Substitutions in an antibody Fv against a DUF1311 domain-containing protein from Bacteroidota

Target sequence: MKKNLLTVLLLLLSVGITQAQTREKAQTQDAETKEAINAFKTVDAELNAVFSKILTQYKSDTEFIKNVKEAQELWLKFRAAEVKAKFPDRTPGTYASGHTICVNDYLTELTVSRIVTLKIWLNGTYEGDICSGSVKIN

Starting Fv, numbered sequentially along each chain: VH: QVQLQQSGPELEKPGASVKISCKASGYSFTSYAMNWVKQSHGKSLEWIGLILPGTGRASYNQKFRGKATLTVDKSSSTAYMDLLSLTSEDSAVYFCARPRRVGQGLEYWGSGTPVTVSS VL: DIELTQSPAIMSASPGEKVTMTCSASSSVKFLHWYQQKSGTSPKRWIYDTSKLASGVPGRFSGSGSGNSYSLTISSVEAEDDATYYCQQSDYTTATFGSGTKVEIK

Predicted starting complex, target first:
């Protein structure tokens, strides 16, 4: 009796510990997914803000405005295509759990890189820069 | 287990250049920016810049443009920083650091590379 | 460039005291973070995105603020809190550190 009761208690404790560990792991991955989605959402909003600021500051350069709008439109299509290339559509269940994390992290990387490039026009360049092009002189 | 392993201490003369390294392991190197931070003895931290290893694009603190150059070698998962035209003001500990995600601060830090520029 | 001014530069506290330090920005920031650094070690991420505690950070730490004014509070300091605390702003592609607040526990 006492031996069997102790064995049952130890088994119940081990099952409870395993279930708690599984639930915590699932909750951690869900939080990670939300963080990845939110990171892309916020950086995408920043991309739009940077682009709008460029359009405002350079509004008098109509040829640049035309060309930068076209460049951005093509770049957005490029970003979507890059994601489809790295993560092509597959049979459901082919990708591991956490696939959404990976897709959003890749989107974030591409978008931050574009922000760095676009900020060239907000930062400007030095007087005498022969490669300045449309970039404002500080 | 994310690890950032930095190269060892450097002793240089004024006017020289130095290249320090940060080897990353335990994560996808191309998925996260690598940041560089300077700390002079007894002084605060200064952000030098970051590099995006997937594209090689870098963004710099204006103070360090022309002083520091950030590069990566994707095949060895290693980030590099070159410091040019060294002066005694460049004597510091230099850290590499990686964020968790955009907007979440620098979660992982290397142990630092001391650089001493003798007068 | 956004400048961050931390106050005070140095403070002393006894165990159990409440401590508050501030970080003022020259203009609004996108993200504000705090790091703890003990002598001879690398900084550690402590508080991120204003108020979120990094893993392993004791619940006696809190962060608050918005726009250009932020603070870090320790509700009841302990000896292990003896360190320098740095704020940092970031905007996806750039960052700036504050000058630091050194907390000495007596």
């Amino acid at each position: 009796m006492k031996k069997n009761l102790l064995t049952v208690l130890l088994l119940l404790l081990s099952v409870g510990i395993t279930q708690a560990q599984t639930r915590e792991k699932a909750q951690t991955q869900d939080a990670e997914t939300k963080e990845a989605i939110n990171a892309f959402k916020t950086v995408d909003a920043e991309l739009n803000a940077v682009f709008s600021k460029i359009l405002t500051q350079y509004k008098s350069d109509t040829e640049f405005i035309k060309n930068v709008k076209e460049a951005q439109e093509l770049w957005l299509k490029f970003r979507a295509a890059e994601v489809k290339a790295k993560f092509p559509d597959r049979t459901p269940g082919t990708y591991a759990s956490g696939h959404t994390i990976c897709v959003n992290d890749y989107l974030t990387e591409l978008t931050v890189s574009r922000i760095v490039t676009l900020k060239i026009w907000l930062n400007g360049t030095y007087e005498g820069d022969i490669c300045s092009g449309s970039v404002k002189i500080n | 287990q994310v690890q950032l392993q930095q190269s060892g201490p450097e002793l240089e003369k004024p006017g020289a250049s130095v290249k320090i390294s940060c080897k990353a392991s335990g994560y996808s190197f191309t998925s996260y920016a690598m940041n560089w931070v300077k700390q002079s003895h007894g002084k605060s931290l200064e952000w030098i810049g970051l590099i995006l290893p997937g594209t090689g694009r870098a963004s710099y603190n204006q103070k360090f443009r022309g002083k520091a150059t950030l590069t990566v070698d994707k095949s060895s998962s290693t980030a590099y920083m070159d410091l040019l035209s060294l002066t005694s003001e460049d004597s510091a500990v230099y850290f590499c650091a990686r964020p968790r995600r955009v907007g979440q601060g620098l979660e992982y830090w290397g142990s630092g590379t001391p650089v001493t520029v003798s007068s | 460039d956004i400048e961050l001014t931390q106050s005070p530069a140095i403070m002393s506290a006894s165990p159990g005291e409440k401590v508050t330090m501030t970080c003022s920005a020259s203009s609004s920031v996108k993200f504000l973070h705090w790091y703890q650094q003990k002598s001879g070690t690398s900084p550690k991420r402590w508080i991120y995105d204003t108020s979120k505690l990094a893993s392993g950070v004791p619940g006696r730490f809190s962060g608050s603020g918005s726009g250009n004014s932020y603070s870090l509070t320790i509700s009841s300091v302990e000896a292990e809190d003896d360190a320098t605390y740095y704020c940092q702003q970031s905007d996806y592609t750039t960052a700036t550190f504050g000058s630091g607040t050194k907390v000495e526990i007596k």

All structures and binding outcomes here are computational predictions, and none has been measured.

1. The first variant combines heavy R57Q and light D91E. In the starting design, our template, heavy Arg57 in CDR-H2 hydrogen-bonds to target Thr117, and light Asp91 in CDR-L3 forms a salt bridge with target Lys119. Computed binding is essentially unchanged, so the template stays. Gln57 hydrogen-bonds to target Ser113 and Thr117 and rests against Val116, but Glu91 only grazes the lysine, and heavy Thr55 loses its bond to Ser113. Gains and losses may simply cancel.

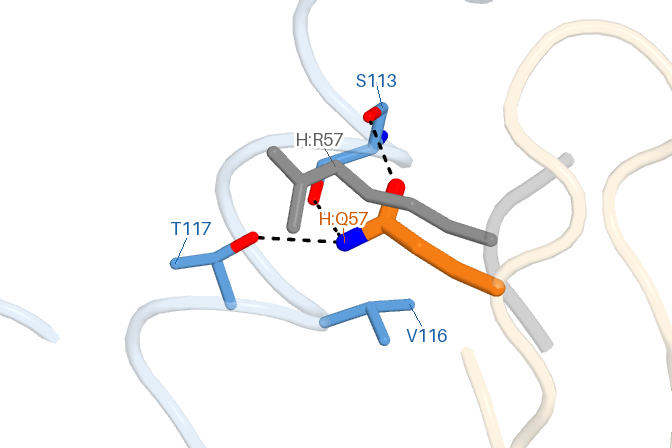
Heavy R57Q beside target Ser113, Val116 and Thr117, with the old side chain gray, the new one orange and target residues blue, as in all close-ups. These views use one predicted model apiece and draw its polar contacts as dashes; the text goes by what most predictions agree on, which may be fewer bonds.

2. Heavy R57G comes with heavy R100Y. Arg57 supplies the bond to target Thr117, while Arg100 in CDR-H3 pairs with target Glu32 and Glu35. This variant is less likely to bind, by the model, and is dropped. Its placement is too uncertain to read contacts from. Removing one side chain and neutralizing another that faces acidic residues could each be costly.

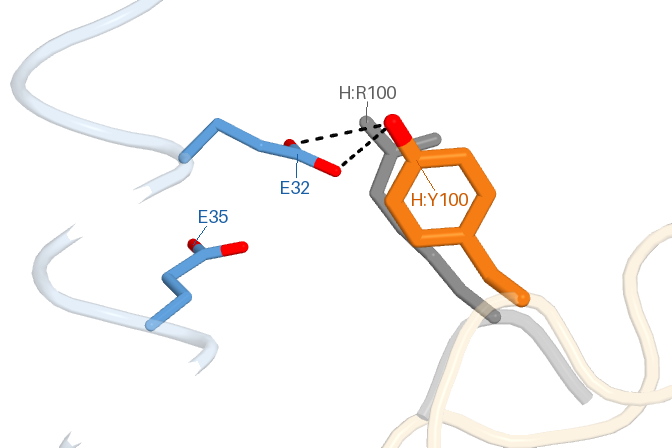
Heavy R100Y with target Glu32 and Glu35.

3. Heavy Y32H is paired with heavy R57I. Tyr32 in CDR-H1 lies at the fringe of target Asp105 and Glu109, and Arg57 again starts from its bond to Thr117. Predicted affinity increases greatly, and this becomes the template. Ile57 lies against target Val116, His32 and heavy Ser31 meet Asp105, and heavy Thr55 settles against Ser113, although heavy Arg100 lets go of Glu32. A branched hydrocarbon is a natural partner for valine, but the credit cannot be divided between the substitutions.

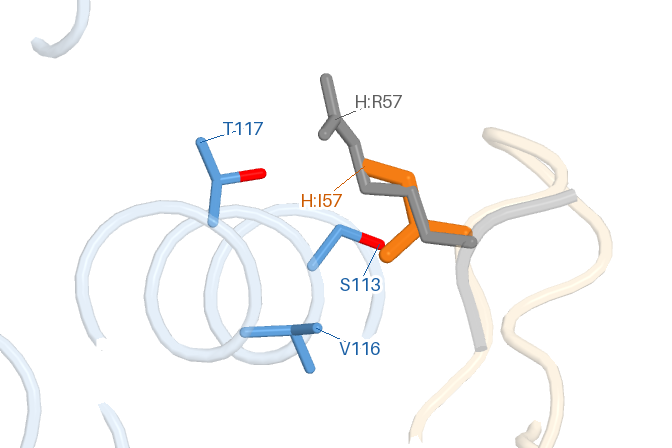
Heavy R57I with target Ser113, Val116 and Thr117.

4. Heavy P53Y and G54H alter adjacent CDR-H2 residues. Pro53 hardly reaches target Glu109, to which Gly54 makes a backbone hydrogen bond. The model sees no real difference in binding, and neither is kept. Both new residues bond to Glu109 through their backbones, and His54 adds packing and a hydrogen bond with target Tyr106. Meanwhile heavy His32 leaves Asp105, and heavy Arg100 trades Glu35 for Glu32. There seems to be room for larger side chains here, without a net benefit from these two.

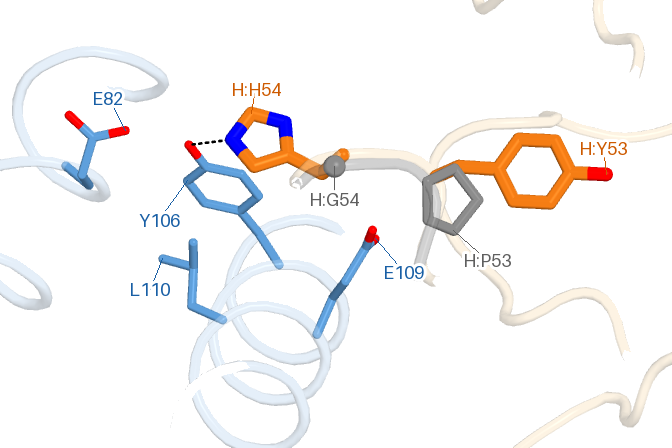
Heavy G54H and P53Y with target Glu82, Tyr106, Glu109 and Leu110.

5. Light Y92S replaces a CDR-L3 ring that lies across target Thr42, Val43 and Glu46. Predicted affinity holds level, and the template is unchanged. Ser92 hydrogen-bonds to Glu46 and touches target Val112, while light Phe31 and heavy Val102 pick up Thr42 and Val43. On the other side of the ledger, light Asp91 sits near the like-charged Glu46, and heavy-chain contacts with Asp105 and Glu109 lapse. The ring appears dispensable, perhaps because neighbors can cover its patch.

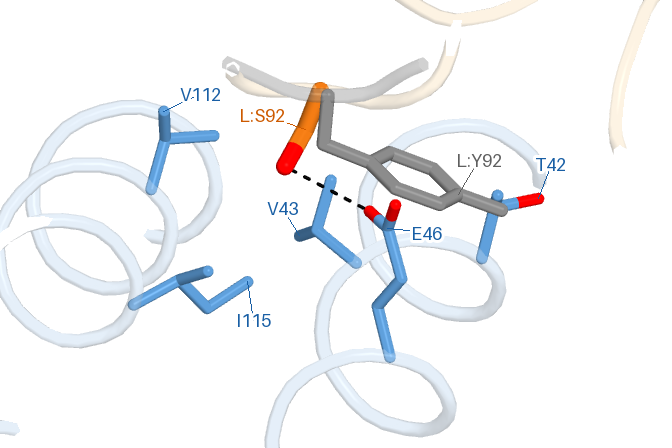
Light Y92S with target Thr42, Val43, Glu46, Val112 and Ile115.

6. Heavy R101L changes a CDR-H3 arginine that runs along target Glu32, Glu35, Ala36 and Ala39 and forms salt bridges with Glu32 and Asp105. Computed binding goes down, so the arginine stays. Leu101 retains only the contacts with Glu35 and Ala39, and heavy Arg100 taking over Glu32 does not make up the difference. This acidic patch probably needs both the reach and the positive charge of arginine.

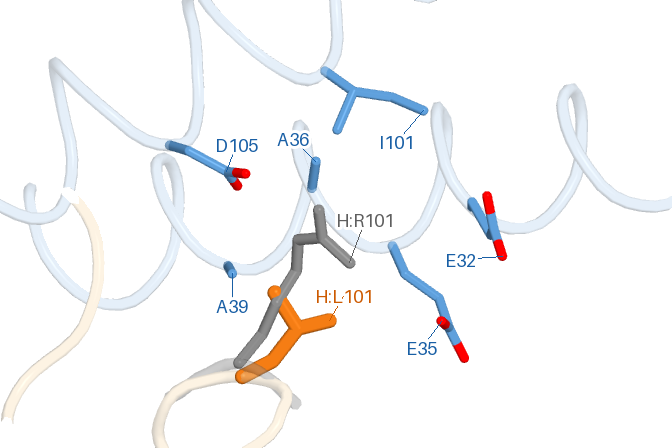
Heavy R101L with target Glu32, Glu35, Ala36, Ala39, Ile101 and Asp105.

7. Heavy G54V is combined with heavy Q104Y. Gly54 offers its backbone bond to target Glu109, and Gln104 in CDR-H3 only brushes Glu35 in the current template. The pair is predicted to improve binding and is carried forward. Val54 nestles against target Tyr106, Glu109 and Leu110, while Tyr104 leans on Glu35 and hydrogen-bonds to Asn38. Heavy Ala33 gains a backbone bond to Glu109, though heavy Ser31 and His32 leave Asp105 and Leu52 leaves Glu109. Covering more nonpolar surface is a plausible source of the gain, with either residue contributing.

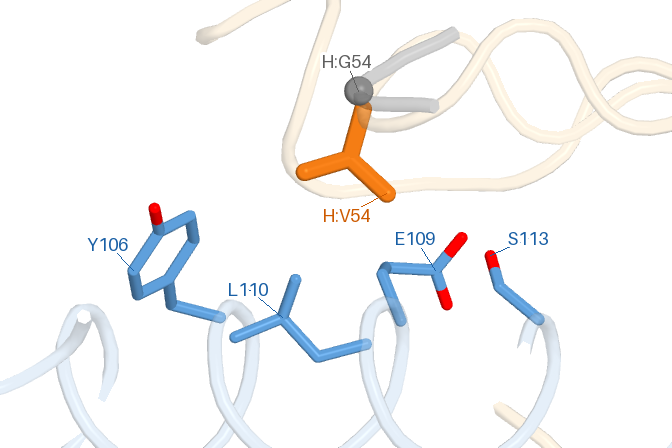
Heavy G54V with target Tyr106, Glu109, Leu110 and Ser113.

8. Heavy S59Y and Y104E go in together. Ser59 in CDR-H2 touches target Val116, and Tyr104 has its contacts with Glu35 and Asn38. The variant is far less likely to bind, by the model, and is discarded. No reliable arrangement of the complex emerges. Glu104 would bring negative charge near target Glu35, and Tyr59 might crowd Val116, but both explanations are conjecture.

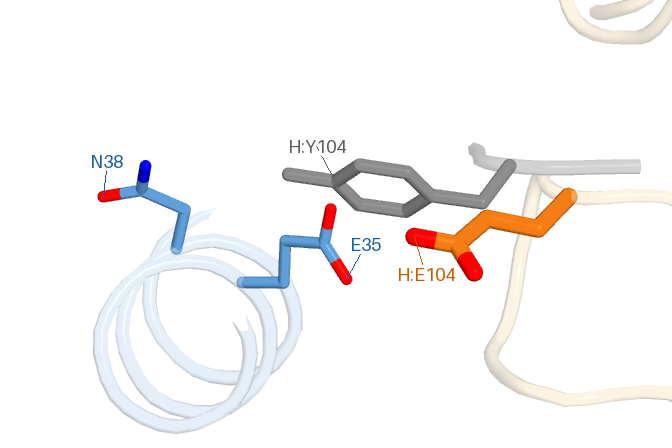
Heavy Y104E with target Glu35 and Asn38.

9. Heavy V102Y accompanies light K30E. Val102 in CDR-H3 contacts target Val43, and Lys30 in CDR-L1 is only loosely associated with Glu46 in this template. Predicted affinity decreases, and the template stands. Tyr102 spreads across target Val43, Thr108 and Val112, but Glu30 puts a carboxylate close to Glu46. Repulsion is the more obvious suspect, although the bulkier tyrosine is not tested alone.

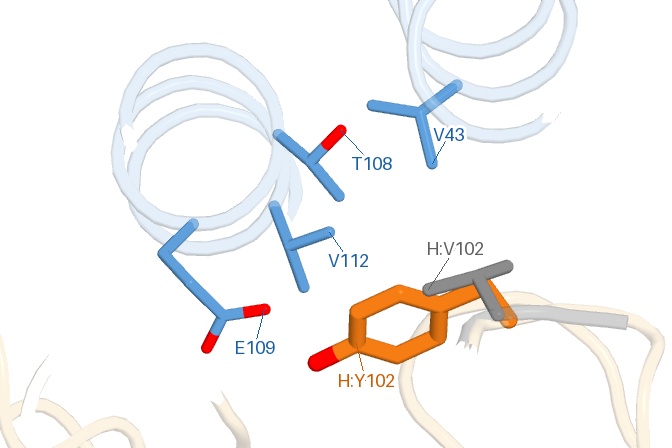
Heavy V102Y with target Val43, Thr108, Glu109 and Val112.

10. Heavy Y104Q restores the original glutamine, alongside light Y92F. Tyr104 engages target Glu35 and Asn38, and Tyr92 covers Thr42, Val43 and Glu46. Computed binding stays about where it was, so both tyrosines remain. Phe92 covers the same patch, suggesting that the hydroxyl matters little, while Gln104 makes only glancing contact with Glu35. This hints that heavy Val54 supplied much of the gain in variant 7, unless Phe92 is masking a loss.

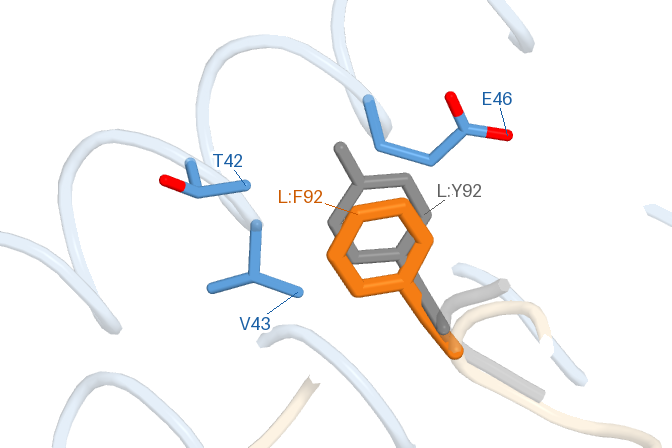
Light Y92F with target Thr42, Val43 and Glu46.

11. Heavy I57T is made with heavy R101F. Ile57 sits against target Val116, and Arg101 lies along the helix from Glu32 to Ala39, with salt bridges to Glu32, Glu35 and Asp105. The combination is expected to hurt binding badly and is set aside. Thr57 keeps Val116 and adds a bond to Ser113. Phe101 preserves the packing along the helix but can form no salt bridges, and heavy Arg100 and Tyr104 lose contacts with Glu35 and Asn38, respectively. Taken with variant 6, this points to the lost charge, though Thr57 may share the cost.

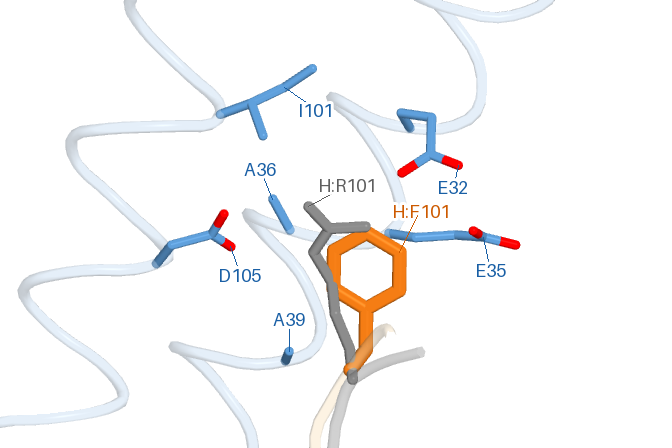
Heavy R101F with target Glu32, Glu35, Ala36, Ala39, Ile101 and Asp105.

12. Light Y92I is a single substitution of the ring over target Thr42, Val43 and Glu46. Computed binding goes up, making this the new template. Ile92 contacts Glu46 and reaches target Val112, and light Phe31 takes up Thr42. Serine produced similar contacts with no net gain, so reaching Val112 is not the whole explanation. A compact hydrophobic side chain probably fits here better than either a small polar one or an aromatic ring.

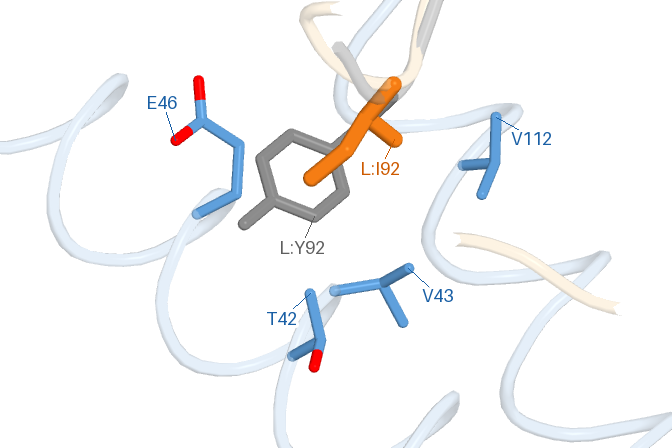
Light Y92I with target Thr42, Val43, Glu46 and Val112.

13. Heavy T30I is joined by heavy L52N. Thr30 in CDR-H1 skims target Lys86 and Glu109, whereas Leu52 in CDR-H2 rests on Val112 and Ser113. Predicted affinity decreases sharply, and neither is retained. Ile30 remains peripheral. Asn52 hydrogen-bonds to Glu109 and still touches Ser113 but gives up Val112; light Ile92 also loses Val112, and heavy Val54 loses Glu109 and Leu110. The likeliest reading is that a polar residue at heavy 52 loosens the hydrophobic packing around it, though the pairing prevents a firm assignment.

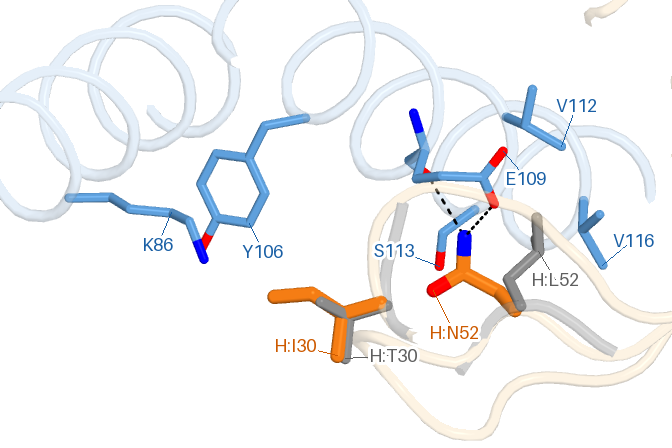
Heavy L52N and T30I with target Lys86, Tyr106, Glu109, Val112, Ser113 and Val116.

14. Light F31L shortens a CDR-L1 side chain that touches target Thr42. The substitution is predicted to be about neutral for binding, and the template is kept. Leu31 makes no persistent target contact, but light Ile92 extends to Thr42 and Val43. Heavy Val54 loses Leu110, and light Lys30 loses the salt bridge to Glu46 that it has in this template. As in variant 5, neighbors seem able to share this patch.

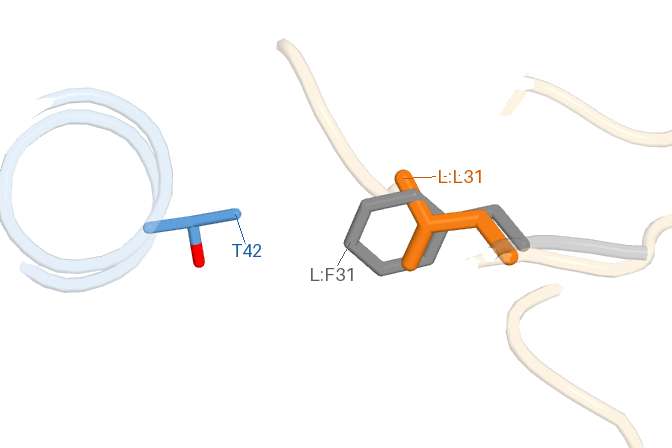
Light F31L with target Thr42.

The best design is variant 12, which carries heavy Y32H, G54V, R57I and Q104Y with light Y92I. Its interface is modelled with confidence, and it is predicted to be far more likely to bind than the starting Fv.

Final Fv: VH: QVQLQQSGPELEKPGASVKISCKASGYSFTSHAMNWVKQSHGKSLEWIGLILPVTGIASYNQKFRGKATLTVDKSSSTAYMDLLSLTSEDSAVYFCARPRRVGYGLEYWGSGTPVTVSS VL: DIELTQSPAIMSASPGEKVTMTCSASSSVKFLHWYQQKSGTSPKRWIYDTSKLASGVPGRFSGSGSGNSYSLTISSVEAEDDATYYCQQSDITTATFGSGTKVEIK

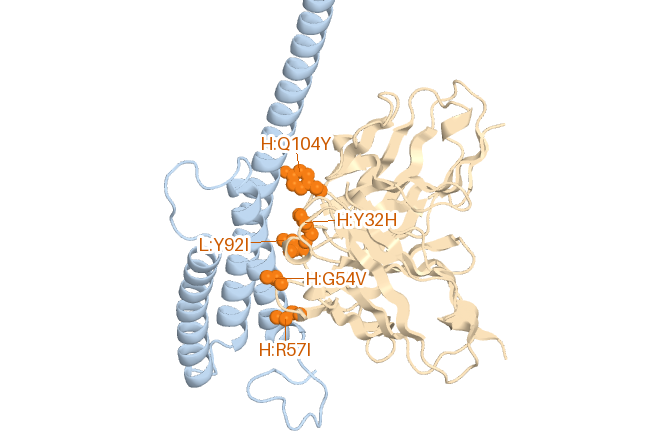
The whole final complex, with the target pale blue, the binder pale orange and the side chains that differ from the start as orange spheres.

On this helical surface, the predictions favor positive charge at the acidic patch and compact hydrophobic residues beside it. The clearest preference is for heavy Arg101 against target Glu32, Glu35 and Asp105, with heavy Arg100 alongside. From target Tyr106 to Val116, the favored partners are heavy Leu52, Val54 and Ile57, though each is judged only from paired substitutions. Light 92 does best as isoleucine, between target Glu46 and Val112. Light Asp91 and Thr93 provide polar contacts with target Lys119, while light 31 tolerates leucine and heavy 104 appears to accept tyrosine or glutamine.

The predictions argue against neutralizing heavy Arg101 and, less directly, against a polar residue at heavy 52 or acidic residues at heavy 104 and light 30, near target Glu35 and Glu46. Extra hydrogen bonds alone are a poor guide, since several variants gain them with no rise in predicted affinity.